# Substitutions in an antibody Fv against a DUF433 domain-containing protein

The surface covered by the starting Fv centred on a short helix and the loop after it, in a bacterial DUF433 domain-containing protein. It combined charged helical side chains with a tyrosine and proline in the loop, and extended to a neighbouring loop and the N-terminus.

Target sequence: MKGARTMQAVASWISKKADRCGGDACIRDTRIPVWVLVGYRRLGTTDHEILRAYPTLLAGDLEAAWDYLAKNPEEIATAIRENQEGADGFVE

Starting Fv: VH: EVQLVQSGAEVKKPGSSVKVSCKASGYNSRNFNTHWVRQAPGQSLEWIGYIFPSDGDTDYNQKFKNRATLTVDNPTNTAYMELSSLRSEDTAFYYCVNIGPRDDYWGQGTLVTVSS VL: DIQLTQSPSTLSASVGDRVTITCRASESLYYSEGDSLTWFQQKPGKAPKLLMYAASTLASGVPSRFSGSGSGTEFTLTISSLQPDDFATYYCQQEYELPYSFGQGTKVEVK

All complexes were modelled, so structures and binding outcomes alike are predictions rather than measurements. Numbering is sequential along each chain. Binder residues are labelled VH or VL, and all others belong to the target.

At the outset, CDR-H3 lay against Glu49 and Arg52, with VH Asp104 and VL Glu95 both forming salt bridges to the arginine. CDR-H1 and CDR-H2 covered Tyr54 and Pro55, while CDR-L1 met His48. Each trial was compared with the parent sequence, the best design up to that point.

## Trial 1: VH I99N and G100D

Given these CDR-H3 substitutions, the variant was expected to bind about as well as the parent sequence. VH Asn99 only grazed Arg52, against which the isoleucine had packed. VH Asp100 kept the hydrogen bond to Arg52, a main-chain interaction that needs no particular side chain. The parent was retained.

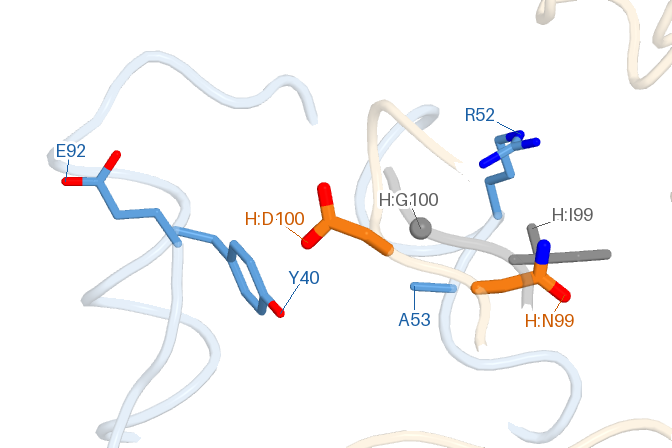
VH I99N and G100D near Arg52 and Ala53, with old side chains gray, new ones orange and target residues blue. Only one of the repeated predictions is pictured each time, with dashes for its possible hydrogen bonds; a bond that most other predictions lack is treated as absent in the text.

## Trial 2: VH F52Y and R102K

Once these substitutions were in the sequence, predicted affinity was higher. In CDR-H2, VH Phe52 had packed against Tyr54; the tyrosine added contacts with Arg31 and Ile32 and hydrogen-bonded to the Arg31 backbone. VH Lys102 still lay against Glu49 but lost the arginine's salt bridge and its hydrogen bond to Gly44. The added hydroxyl offered a plausible explanation, though it was not tested alone. Both substitutions were carried forward.

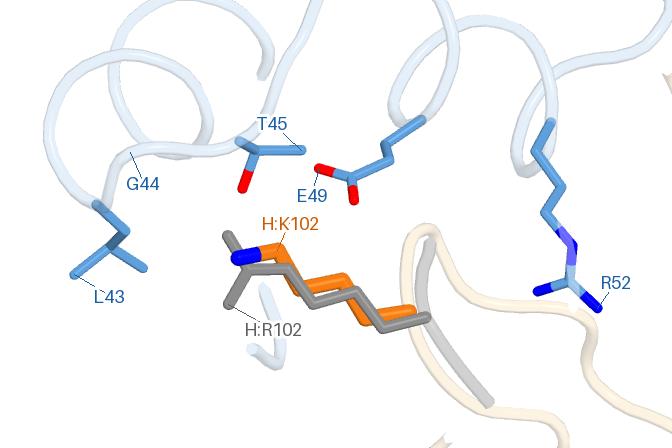
VH R102K beside Gly44, Thr45 and Glu49.

## Trial 3: VH N31F and K102M

Carrying this pair, the Fv was predicted to bind better than the parent sequence. In CDR-H1, VH Asn31 had packed only against Val36. The phenylalanine spread over Pro33, Trp35 and Val36, a nonpolar patch suited to a ring, and kept the main-chain hydrogen bond to Tyr54. VH Met102 packed against Glu49 as the lysine had. Both joined the parent sequence.

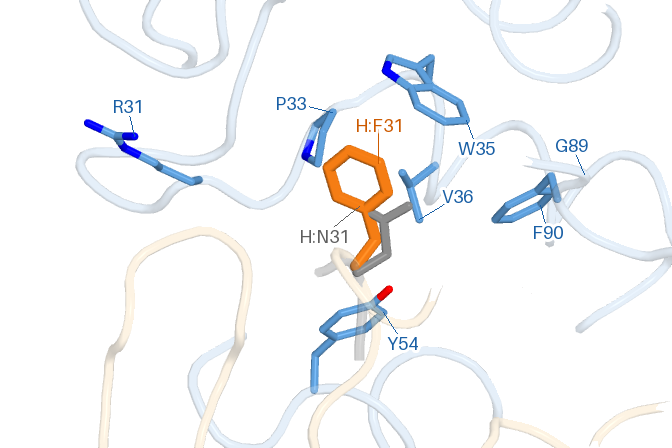
VH N31F with Pro33, Trp35, Val36 and Tyr54.

## Trial 4: VH I99F and G100N, VL S32W and L98S

Against the parent sequence, this variant's predicted binding was far weaker. VH Ile99 and Gly100 had engaged Arg52, VL Ser32 had skirted His48, and VL Leu98 had rested on Pro55. The variant could not be placed reliably, so crowding by the new rings remained only a guess. It was discarded.

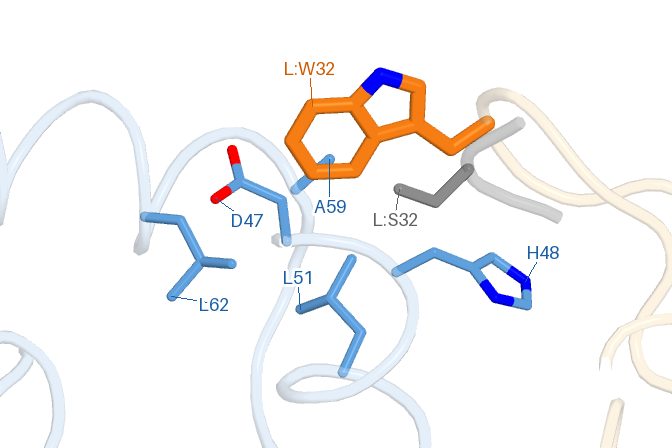
VL S32W near His48, Leu51 and Ala59.

## Trial 5: VH F31I, G100W and M102L, VL D35L

For predicted binding, this set was severely detrimental. It removed the ring from the Pro33 patch, put tryptophan at a position bonded to Arg52, and altered residues beside Glu49 and His48. With no dependable model of the complex, the cause was unresolved, and the parent stayed.

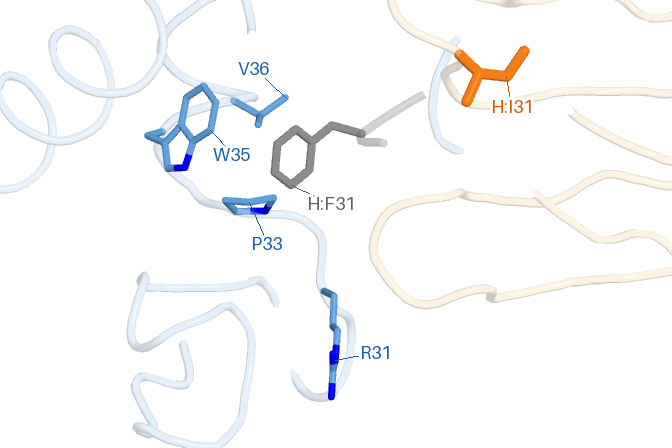
VH F31I, with the variant laid onto the parent's pose, near Pro33, Trp35 and Val36.

## Trial 6: VH F32M and H35W

Given these CDR-H1 substitutions, the variant was expected to fall far short of the parent sequence. VH Phe32 had packed against Tyr40, and VH His35 had lightly touched Pro55. Tryptophan may have been too large there, but no trustworthy pose emerged to show it. Neither was kept.

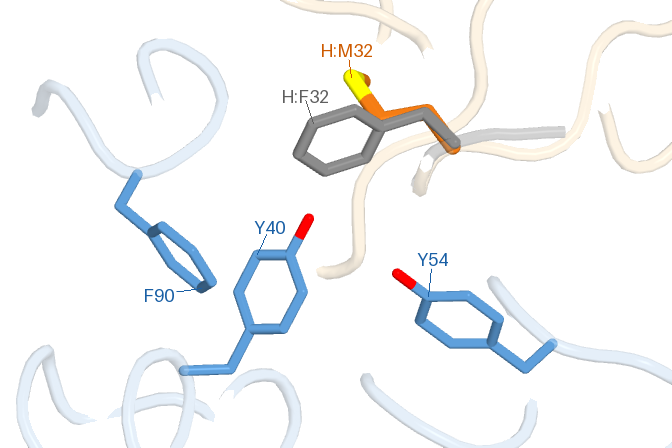
VH F32M near Tyr40 and Tyr54.

## Trial 7: VH F31L and D55E

With these substitutions in place, predicted affinity was much lower. The pose shifted, and VH Leu31 left the nonpolar patch, merely brushing Gly89. VH Glu55 packed against Cys21 and Arg31, but both the aspartate's hydrogen bond to the Arg31 backbone and that of VH Tyr52 were gone. The longer acid may have disturbed this arrangement, though either substitution could have caused the shift. The parent stood.

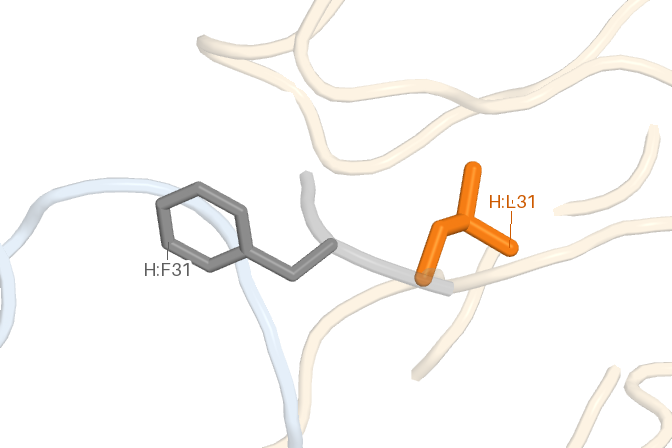
VH F31L, with the old binder laid onto the new pose and no target residue close enough to draw.

## Trial 8: VH F32S, N33F and G100L, VL G34A

Carrying these substitutions, the Fv bound better than the parent sequence in the prediction. VH Phe33 traded the asparagine's hydrogen bond to the Ala53 backbone for packing across Ile32, Tyr54, Pro55 and Thr56. VH Ser32 gave up Tyr40, while VL Ala34 settled against His48. VH Leu100 kept its main-chain bond to Arg52, and VH Asp103 gained another. Broader nonpolar packing probably helped, but the contributions could not be separated. All four were carried forward.

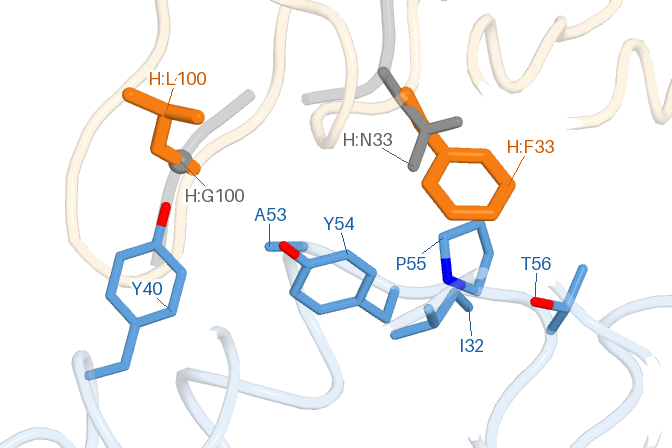
VH N33F and G100L with Ile32, Ala53, Tyr54 and Pro55.

## Trial 9: VH D59G, L100Y and D103K, VL E95Y

Set against the parent sequence, predicted binding was roughly equivalent. VL Tyr95 lost the salt bridge to Arg52 but still packed there and hydrogen-bonded to His48. VH Tyr100 reached Val91, VH Lys103 exchanged a bond with Arg52 for one with the Glu92 backbone, and VH Gly59 lost Lys2. Gains and losses may have cancelled, and the parent remained.

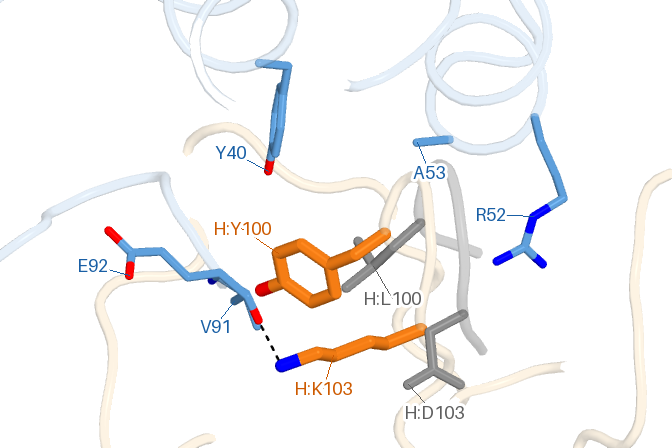
VH L100Y and D103K near Arg52, Val91 and Glu92.

## Trial 10: VH N28F, F31Y and I99L, VL Y96G

For predicted binding, these substitutions were about neutral. VH Tyr31 reproduced the phenylalanine's contacts, suggesting that either ring suited the patch. VH Leu99 added Ala53 to its packing against Arg52, VL Gly96 largely lost Arg5, and VH position 28 still made no consistent contact. None was adopted.

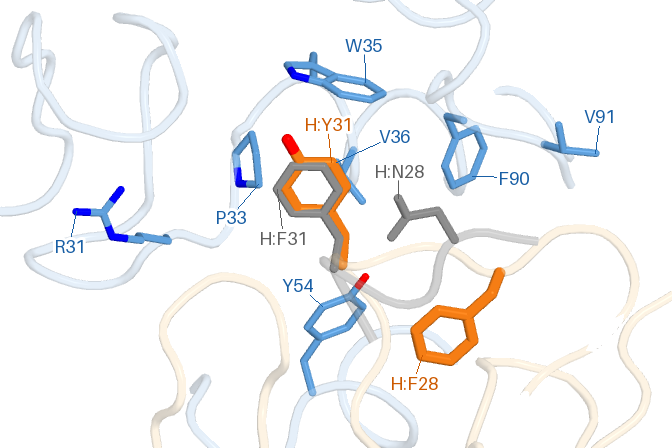
VH F31Y and N28F, with Pro33, Trp35, Val36 and Phe90.

## Trial 11: VH F33L, D103L and D104T, VL E97D

Given this set, the variant was expected to roughly equal the parent sequence. VH Leu33 held Tyr54 and Pro55 but lost Ile32 and Thr56. At Arg52, VH Leu103 kept the main-chain bond and VH Thr104 replaced the salt bridge with a hydrogen bond. VL Asp97 gained hydrogen bonds to Gly3 and Thr6, perhaps compensating. The parent was kept.

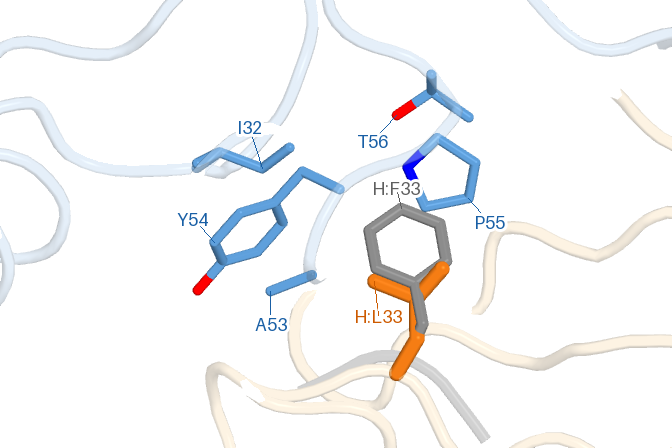
VH F33L with Ile32, Tyr54, Pro55 and Thr56.

## Trial 12: VH N28Y, F33R, D55L and D104N

Once these were introduced, predicted affinity fell steeply. VH Arg33 touched Pro55 and hydrogen-bonded to Thr56 but lost Ile32 and Tyr54, and VH Leu55 could not reproduce the aspartate's bond to Arg31. VH Asn104 hydrogen-bonded to Arg52, much as threonine had, while VH Tyr28 made only glancing contacts. The charge over a largely nonpolar surface and the lost Arg31 bond were plausible causes. The variant was dropped.

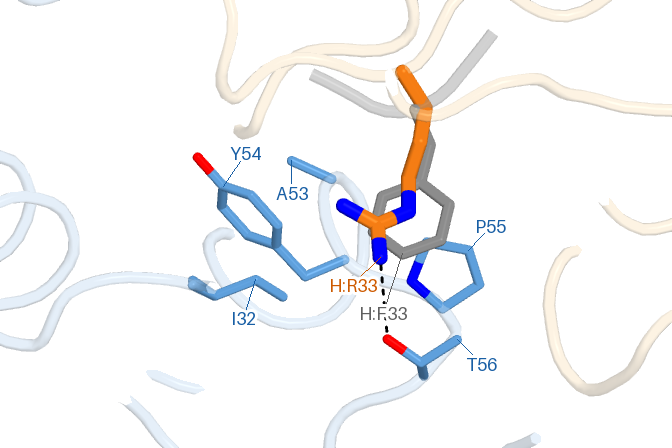
VH F33R near Tyr54, Pro55 and Thr56.

## Trial 13: VH S54A and M102K

Carrying this pair, the Fv was predicted to bind much like the parent sequence, which was retained. VH Ala54 skimmed Arg31 as the serine had, and VH Lys102 packed against Glu49 like the methionine. Restoring a positive charge beside the glutamate brought no salt bridge and no evident benefit.

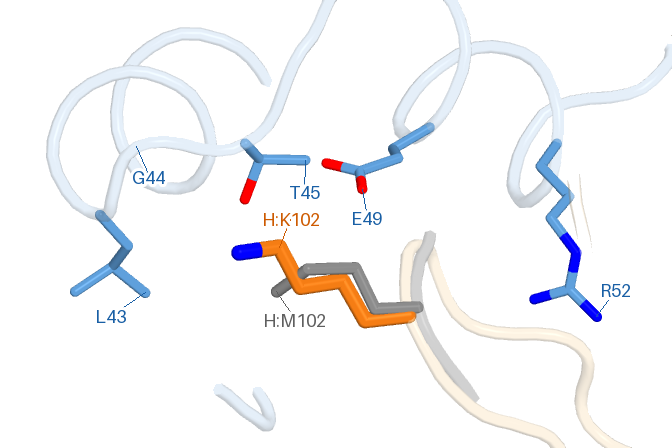
VH M102K beside Thr45 and Glu49.

## Trial 14: VH F33I, D57N, T58Y and I99L

Compared with the parent sequence, predicted binding was far weaker. VH Ile33 kept only Tyr54 and Pro55, VH Asn57 lost the aspartate's salt bridge to Lys2, and VH Tyr58 found no lasting partner. VH Leu99 behaved as in trial 10. Leucine at VH position 33 had shed the same contacts in a neutral variant, so that loss alone did not explain the drop. The parent stayed.

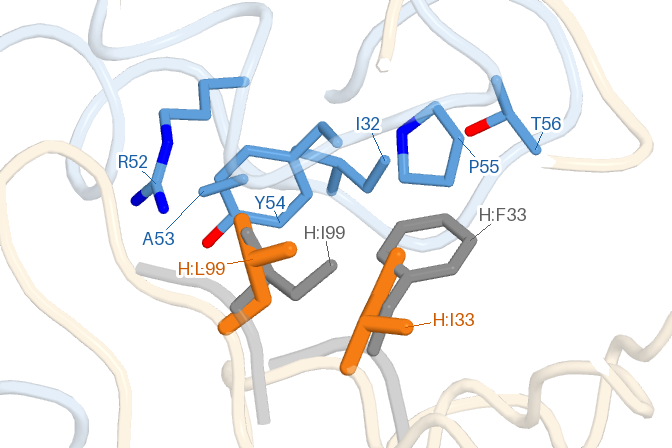
VH F33I and I99L near Arg52, Tyr54 and Pro55.

## Trial 15: VH D57T and P101Q, VL A34L and Y53S

For predicted binding, this combination was approximately neutral. VH Thr57 lost the Lys2 salt bridge, framework residue VL Ser53 lost the tyrosine's hydrogen bond to Glu49, and VL Leu34 stayed against His48. VH Gln101 touched Tyr40 and Leu43 in place of the proline's broader footprint. The pose shifted and both main-chain bonds to Arg52 disappeared, so the contacts did not account for the tie. Nothing was carried forward.

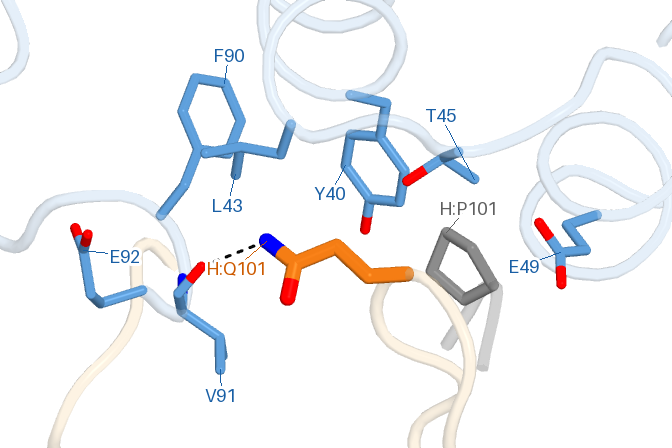
VH P101Q near Tyr40, Leu43 and Glu49.

## Trial 16: VH Y50F, VL E97S

Given these substitutions, the variant was expected to be on a par with the parent sequence. VH Phe50 packed against Pro55 and Thr56 just as the tyrosine had, suggesting that the hydroxyl was dispensable. VL Ser97 gave up only faint N-terminal contacts. The parent remained.

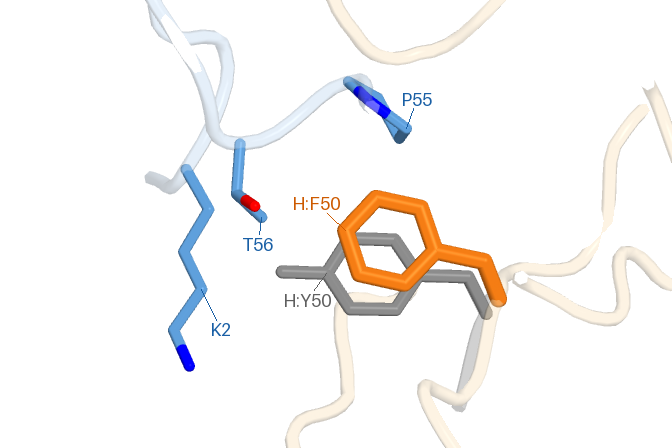
VH Y50F beside Pro55 and Thr56.

## Trial 17: VH N28L and I99T, VL S32G and Y100H

With this set in the sequence, predicted affinity was essentially unchanged. VH Thr99, branched like isoleucine, still packed against Arg52, and VH position 28 remained unengaged. VL Gly32 and VL His100 shed contacts that had been marginal, although VH Tyr50 also lost Pro55. The parent was retained.

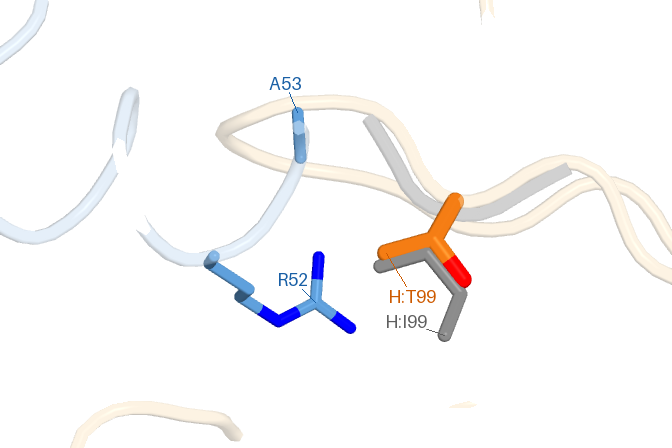
VH I99T next to Arg52 and Ala53.

## Trial 18: VH F31L, F33N, Y52F and D57Q

Carrying these substitutions, the Fv was predicted to bind worse than the parent sequence. VH Leu31 lost Pro33 but stayed on Trp35 and Val36, so leucine did not inevitably cause the shift seen in trial 7. VH Asn33 exchanged broad packing for its original bond to Ala53, VH Phe52 lost the hydrogen bond to Arg31, and VH Gln57 lost Lys2. Several small losses probably added up, and the variant was set aside.

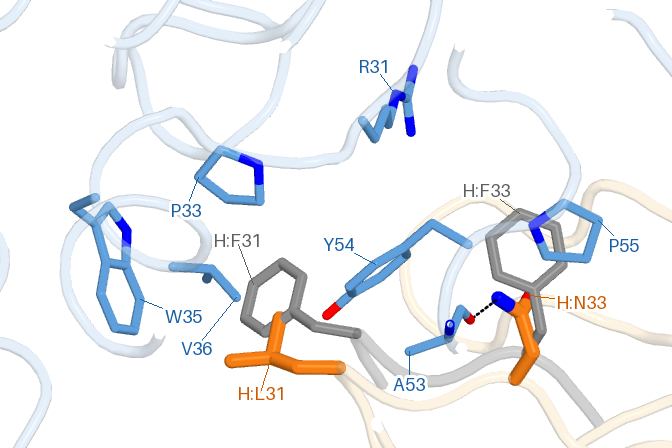
VH F31L and F33N with Trp35, Val36, Ala53 and Pro55.

## The resulting Fv

The best design came from trial 8 and carried VH N31F, F32S, N33F, F52Y, G100L and R102M with VL G34A. It had a confidently modelled interface and was predicted to bind far better than the starting Fv.

Final sequence: VH: EVQLVQSGAEVKKPGSSVKVSCKASGYNSRFSFTHWVRQAPGQSLEWIGYIYPSDGDTDYNQKFKNRATLTVDNPTNTAYMELSSLRSEDTAFYYCVNILPMDDYWGQGTLVTVSS VL: DIQLTQSPSTLSASVGDRVTITCRASESLYYSEADSLTWFQQKPGKAPKLLMYAASTLASGVPSRFSGSGSGTEFTLTISSLQPDDFATYYCQQEYELPYSFGQGTKVEVK

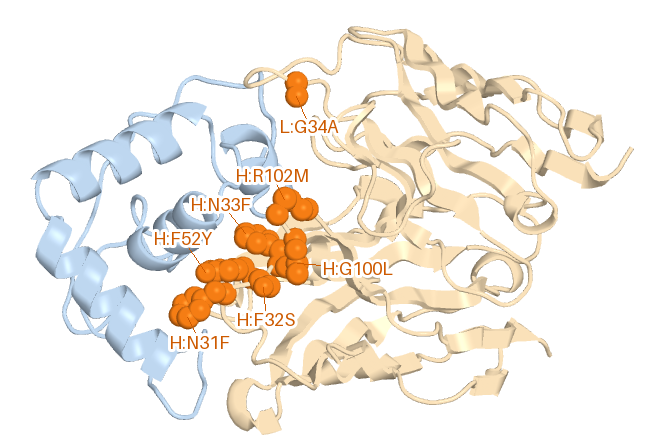
The final complex, with the target pale blue, the binder pale orange and side chains that differ from the start as orange spheres.

## What the predictions favor on this target

The predictions favor nonpolar cover over the target's loops: phenylalanine or tyrosine at VH 31 for Pro33, Trp35 and Val36, phenylalanine or possibly leucine at VH 33 for Tyr54 and Pro55, and a ring at VH 50. Beside these, they favor VH Tyr52 and VH Asp55, both hydrogen-bonded to the Arg31 backbone.

On the helix, the best model surrounds Arg52 with CDR-H3 main-chain bonds and two acids, VH Asp104 and VL Glu95, though each acid was replaced in a neutral variant. VH Pro101 and VL Tyr53 cover Glu49, and VL Tyr31 and VL Ala34 meet His48. VH 102 appears to need no charge, and VH 99 accepts several medium-sized side chains.

The predictions argue for caution with replacements of VH Asp55, aliphatic residues at VH 31, arginine or isoleucine at VH 33, and tryptophan at VH 35, VH 100 or VL 32. Each appeared only in variants predicted to bind worse, but always alongside other substitutions, so none was individually shown to be responsible.